Mutating a minibinder against a Streptomyces anti-sigma factor antagonist

The target is an anti-sigma factor antagonist from Streptomyces, possibly a single domain of it: MLERSGMDITTSAELSAFVIGVHGDVDLHTAPALDAALAQALREKATRTVVDLSGTGFADSSILGSLLRALRDHREQGQRLILAGPMSDLVTRLFEVTGTLAAFETAPDARAAREQ

The starting minibinder has 63 residues: MSEEEKEEAKKKLRKIKAGYSKKMRKTPNQIKAAGGTDKKLIKKLVALLKPDIAAWLKIEALN

Predicted complex (target, then binder):
Amino acid sequence: MLERSGMDITTSAELSAFVIGVHGDVDLHTAPALDAALAQALREKATRTVVDLSGTGFADSSILGSLLRALRDHREQGQRLILAGPMSDLVTRLFEVTGTLAAFETAPDARAAREQ
Amino acid sequence: MSEEEKEEAKKKLRKIKAGYSKKMRKTPNQIKAAGGTDKKLIKKLVALLKPDIAAWLKIEALN
């Protein structure tokens, strides 16, 4: 039996930040779990949501759909969305090829993102 | 285009996108086996990413 493509999402709320740890691959099958965590972050009303991408080696364009929708939604609610690295070469290239990195607030790691 | 036609078109595009995603997954394993720094394999992965993005954009245009 072959393992399905998998991702594990961790969440943590502390002080004014809601932190989403993305562990594993993001694709069409796993993006809904990321979307659910991003929706949870909006409901928590934290002043900032941190998406920690340091555990994600592989992502296809599904991650862009999730993150761009979340960025729009967070801005509408007055909440910040911060992408925390370090990002893999693939994830970096995904943002570069699409020209979308400039749209996002970024931090070198999750600790820095929580404090910015 | 009707909502049914949009949903059927999106279903076909998701299948196409999944095919490119499957090919992209094979490439990261090759990159890991080569030590994570093979520029030619990374270039191959990026070339598969472009049609994956194109399929995603077409799906978004139908939403």

All structures and outcomes here are computed predictions, and none has been tested by experiment.

Does E60K make this binder a better binder? No, it is predicted to make a worse one. E60, in the binder's second helix, forms a salt bridge with target R69, and with lysine there the binder has no reliable placement. Putting a positive charge near arginine probably turns attraction into repulsion. The starting design remains the baseline, the best design so far, on which the next round builds.

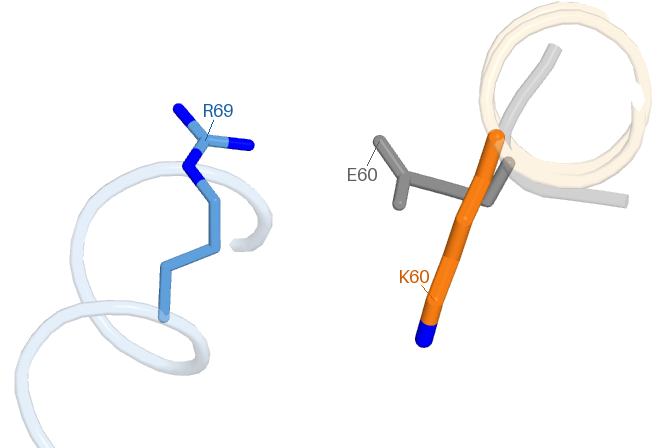
E60K is shown with target R69, with the old side chain in gray, the new one in orange and the target in blue. The close-ups each come from a single predicted structure, whose polar contacts are dashed; a bond that most other predictions lack is treated as absent in the text.

True or false: L45A strengthens binding to the target. False; predicted binding gets far weaker. L45, in the binder's second helix, rests against target L90, whereas the alanine variant yields no dependable complex. A methyl group is probably too short to cover that hydrophobic neighbor.

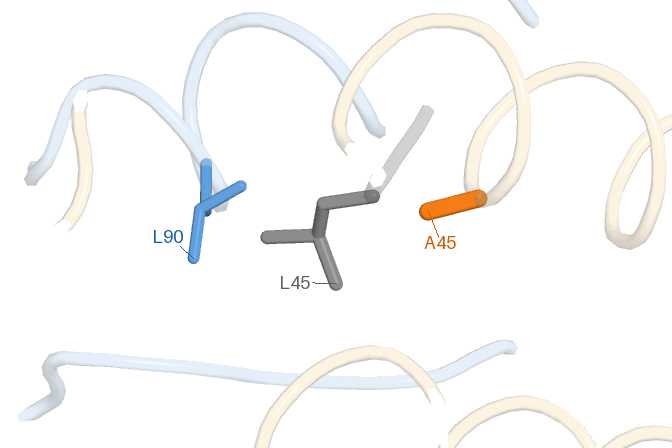
L45A is shown with target L90.

Is L49I likely to be harmful to binding? No, it is predicted to be beneficial. In the binder's second helix, L49 touches only target L94, while isoleucine also reaches R93 and V97. Binder I53 loses its own contact with L94, but a side chain that branches closer to the backbone seems to fit this target helix better. L49I joins the baseline.

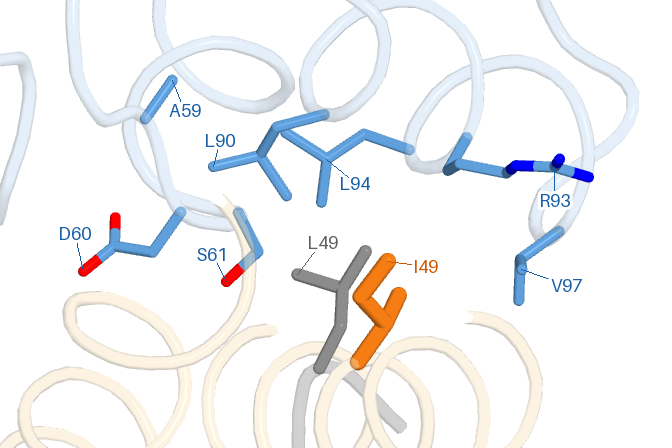
L49I is shown with nearby target residues, including R93, L94 and V97.

Is this binder improved by L45R? It appears not; the prediction hardly changes. Arginine keeps the leucine's contact with target L90 and adds a salt bridge to target D89, for no net gain. Its long carbon stem may supply the packing that alanine cannot. The baseline keeps L45.

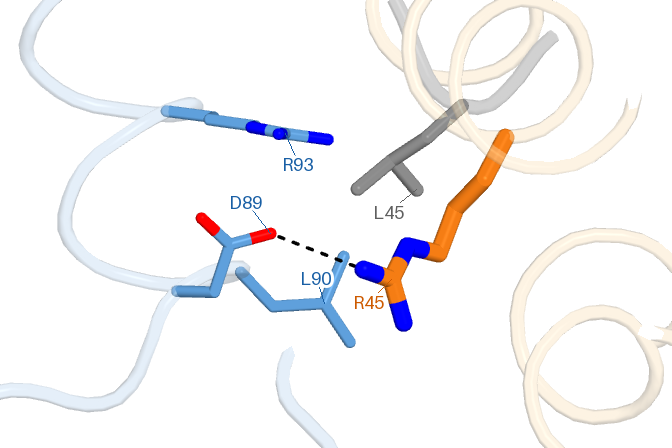
L45R is shown with target D89, L90 and R93.

How would S21Y change the binder's engagement with the target? It greatly weakens predicted engagement. S21, in the binder's first helix, sits against target D60 and hydrogen-bonds to it. The tyrosine variant cannot be placed with confidence, perhaps because its ring is too bulky for a spot that suits a small hydroxyl side chain.

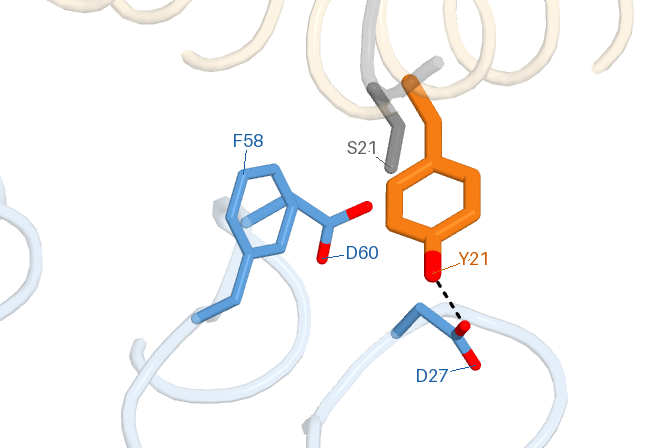
S21Y is shown with target D27, F58 and D60.

Does I53Q make this binder a better binder? No, it is predicted to be about the same. I53, in the binder's second helix, lies against target V97 and T98, and glutamine keeps only the T98 contact. The position seems to tolerate a polar side chain, but the baseline retains isoleucine.

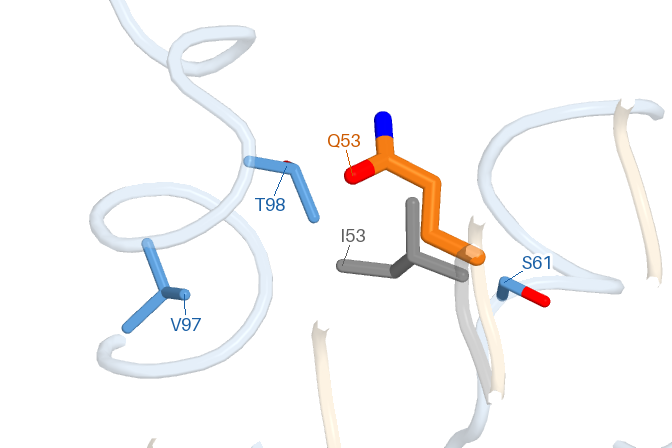
I53Q is shown with target S61, V97 and T98.

True or false: K17F strengthens binding to the target. False; computed binding falls sharply. From the binder's first helix, K17 touches target L28, forms a salt bridge with D60 and hydrogen-bonds to S61 and S62. Phenylalanine offers neither a charge nor a hydrogen-bond donor, which probably explains why no convincing complex emerges.

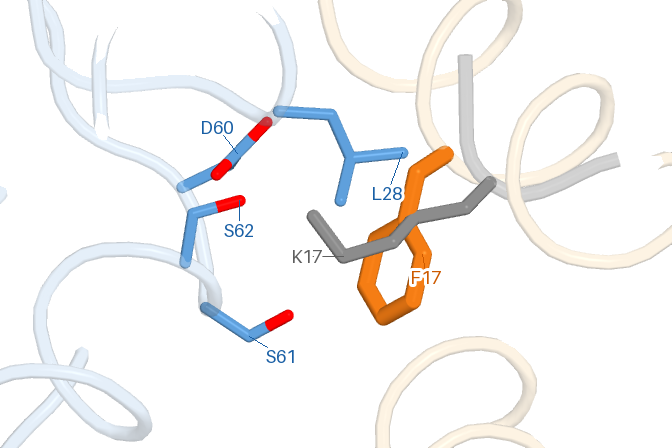
K17F is laid onto the earlier design's pose, with target L28, D60, S61 and S62.

Is R25L likely to be harmful to binding? Yes, it is predicted to be very harmful. R25, in the binder's first helix, forms salt bridges with target D25 and D27 and leans on F58. With leucine, the binder's position becomes uncertain. A short, neutral side chain presumably leaves this acidic loop without a partner.

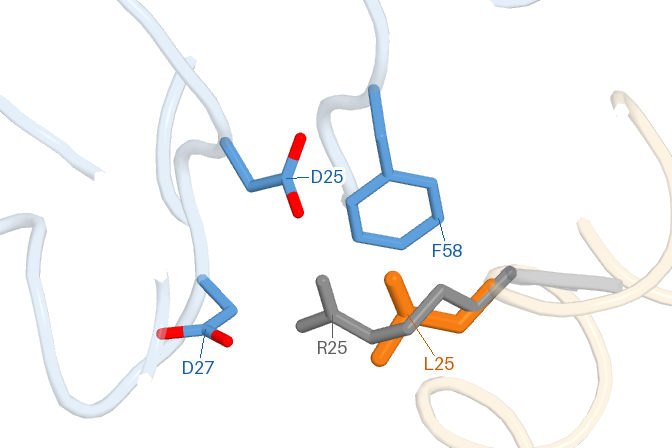
R25L is shown with target D25, D27 and F58.

Is this binder improved by M24W? It appears not; predicted binding worsens. M24, in the binder's first helix, packs against target F58 and D60. Tryptophan keeps these contacts, reaches target L90 and L94 and hydrogen-bonds to the backbone of A59, while binder K32 gains a salt bridge with target D89. However, binder L45, I49 and K50 lose touch with target L90, R93 and V97, respectively. The large ring may make its gains by displacing the second helix.

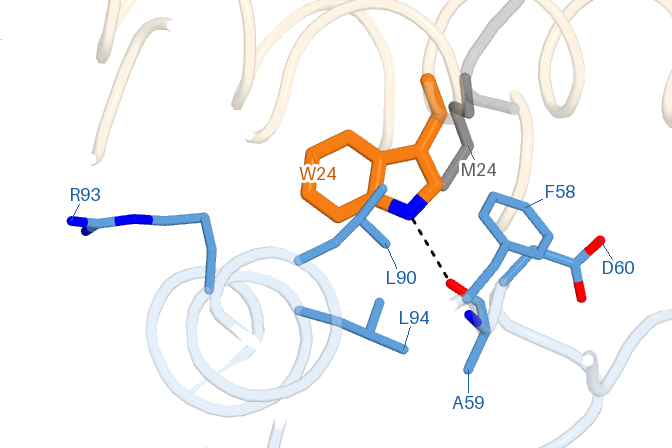
M24W is shown with target F58, A59, D60, L90, R93 and L94.

How would I49F change the binder's engagement with the target? It weakens modelled engagement. Phenylalanine keeps the isoleucine's contacts with target R93, L94 and V97 and adds L90, but binder K50 comes away from target V97. The ring may be too large to let its neighbors settle.

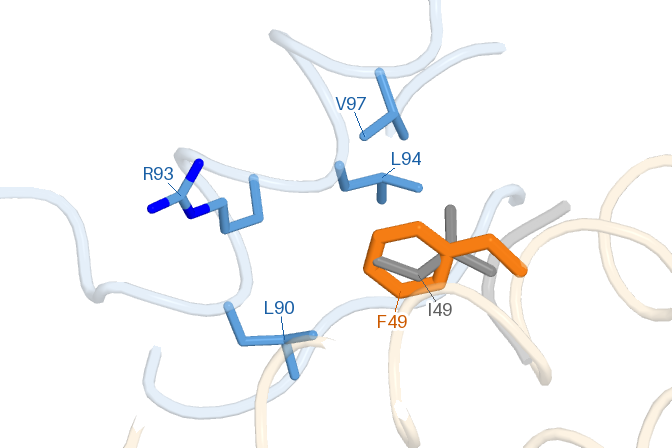
I49F is shown with target L90, R93, L94 and V97.

Does I49K make this binder a better binder? No, the prediction is for a far worse one. Isoleucine nestles among target R93, L94 and V97, whereas lysine gives no trustworthy arrangement. A positive charge is probably unwelcome between hydrophobic side chains and an arginine. I49 stays in the baseline.

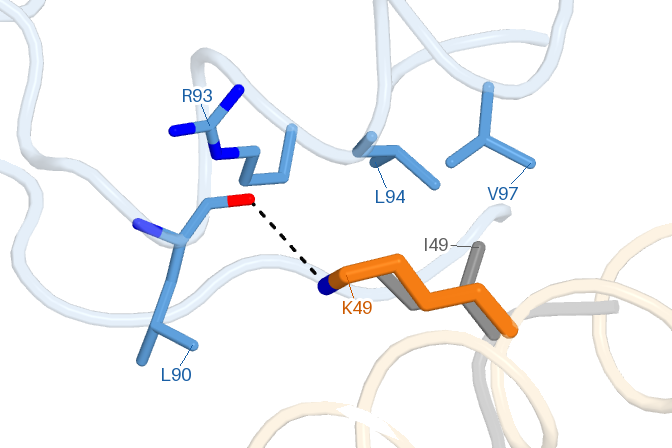
I49K is shown with target L90, R93, L94 and V97.

True or false: W56L strengthens binding to the target. True, predicted binding improves greatly. W56, in the binder's second helix, lies across target S61, L64, G65 and L68, while leucine touches only S61. The lost contacts do not explain the gain, though a smaller hydrophobic side chain may let the helix seat more comfortably. W56L is carried forward alongside L49I.

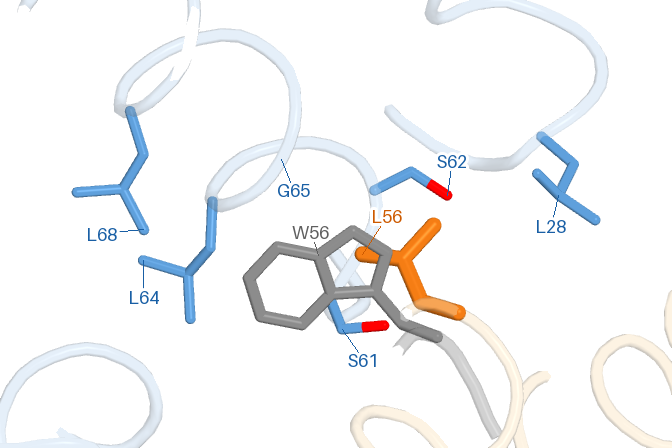
W56L is shown with nearby target residues, including S61, L64, G65 and L68.

Is D52Y likely to be harmful to binding? Yes, the predicted harm is large. D52, in the binder's second helix, lies near the like charge of target D60, but it also rests on target S61 and makes hydrogen bonds with it involving side chains and backbones. Tyrosine removes the charge yet leaves no credible binding position, probably because it cannot reproduce that compact network.

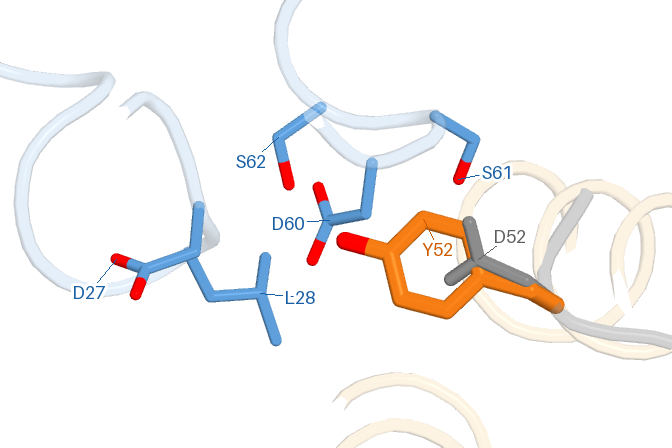
D52Y is laid onto the earlier design's pose, with target D27, L28, D60, S61 and S62.

Is this binder improved by D52L? It appears not; computed binding is far worse, and the complex is again poorly defined. Leucine is closer to aspartate in size, but its side chain cannot hydrogen-bond to target S61. This round suggests that polar bonding matters here as well as bulk.

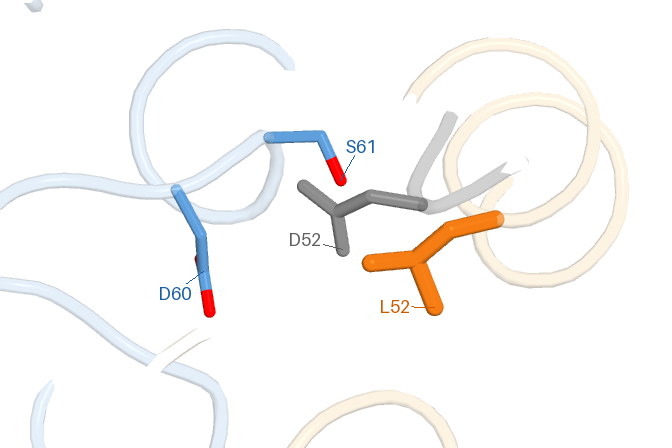
D52L is laid onto the earlier design's pose, with target D60 and S61.

How would R25Y change the binder's engagement with the target? It is expected to weaken engagement severely. Tyrosine preserves the arginine's contact with target F58 but gives up the salt bridges to D25 and D27. Together with R25L, this points to positive charge as the main need at this position.

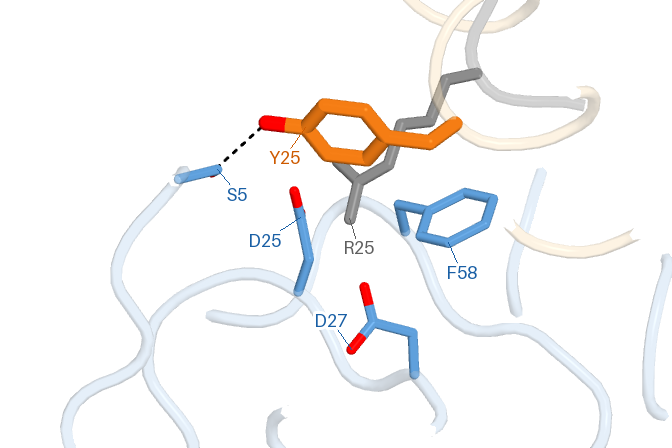
R25Y is shown with target S5, D25, D27 and F58.

Does L56S make this binder a better binder? No, it is predicted to make a much worse one. Serine replaces the leucine's packing against target S61 with a hydrogen bond, and binder K17 loses its hydrogen bond to target S62. Since leucine outperforms both tryptophan and serine, a medium-sized hydrophobic side chain seems to suit this position.

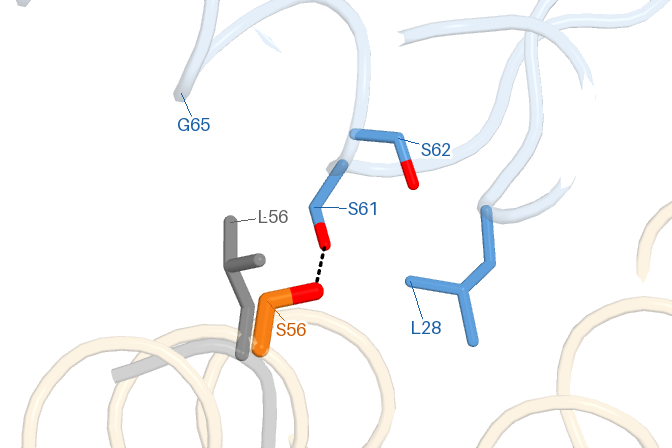
L56S is shown with target L28, S61, S62 and G65.

True or false: P28D strengthens binding to the target. True, predicted binding improves by a wide margin. In the baseline, P28 in the binder's first helix has no consistent contact with the target. Aspartate touches target L90, while target S61 loses a hydrogen bond from binder K17 and packing from binder D52. These changes do not account for the gain. Replacing proline, which cannot donate a backbone hydrogen bond, may steady the helix. P28D enters the baseline.

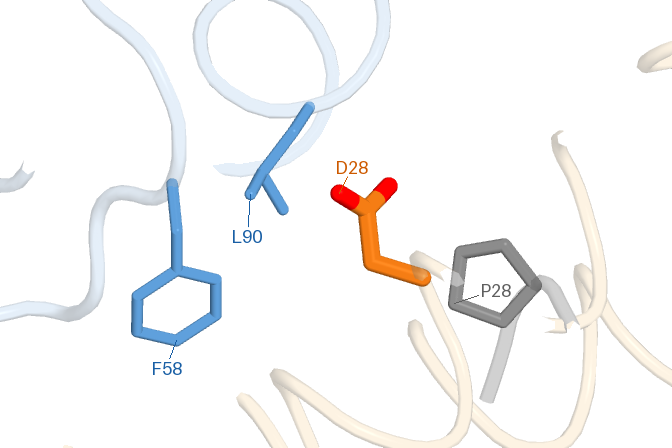
P28D is shown with target F58 and L90.

Is V46E likely to be harmful to binding? No, it is predicted to be roughly neutral. V46, in the binder's second helix, only grazes target R93 and V97. Glutamate packs against V97 but brings its negative charge near target E96, and the effects may cancel. The baseline keeps valine.

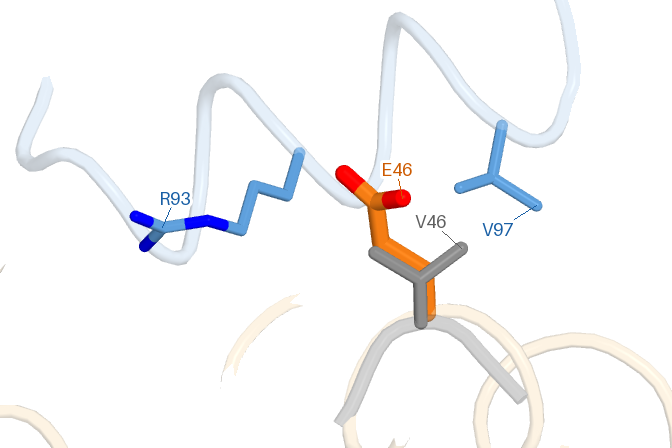
V46E is shown with target R93 and V97.

Is this binder improved by D52H? It appears not; predicted binding worsens greatly. Like aspartate, histidine hydrogen-bonds to the side chain and backbone of target S61, and it also presses against D60 and S61. However, the bond from its own backbone disappears, binder R14 and K17 leave target L28, and K17 loses its salt bridge with target D60. Polarity alone seems insufficient when a larger side chain disturbs its neighbors, and D52 stays.

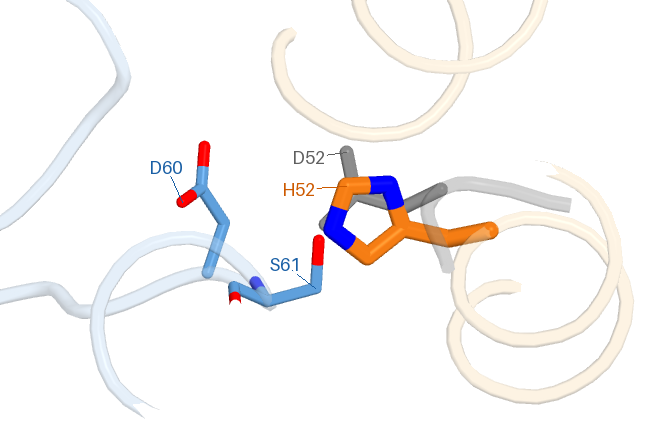
D52H is shown with target D60 and S61.

The best design overall carries the mutations L49I/W56L/P28D. It has a confidently modelled interface and is predicted to bind far better than the starting design.

Its sequence is: MSEEEKEEAKKKLRKIKAGYSKKMRKTDNQIKAAGGTDKKLIKKLVALIKPDIAALLKIEALN

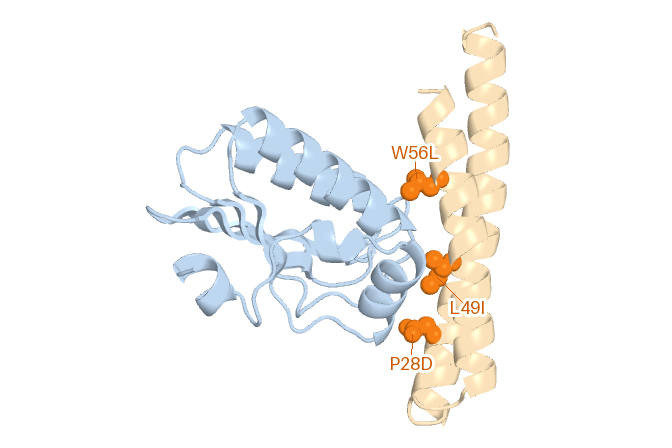
The whole final complex is shown with the target in pale blue, the binder in pale orange and the L49I/W56L/P28D side chains as orange spheres.

The predictions favor a binder that meets the target's acidic loops with charge and compact polar groups. On the first helix, that means positive side chains at 17 and 25, with K17 facing target D60 and S62 and R25 facing target D25 and D27, and a small hydrogen-bonding residue at 21. Methionine is preferred to tryptophan at 24, and aspartate to proline at 28. On the second helix, D52 is favored over every replacement tried against target S61, despite the nearby like charge.

For packing, the predictions favor moderate size: isoleucine at binder position 49 against target R93, L94 and V97, leucine at 56 against target S61, and a side chain at 45 long enough to cover target L90. Binder position 60 does better with an acid opposite target R69, while 46 and 53 tolerate the polar mutations tried. The changes to avoid are removing or reversing the paired charges, shrinking 45 or 56 to a very small residue, placing a positive charge at 49, and adding bulky rings at 21, 24, 49 or 52, even where they make extra contacts.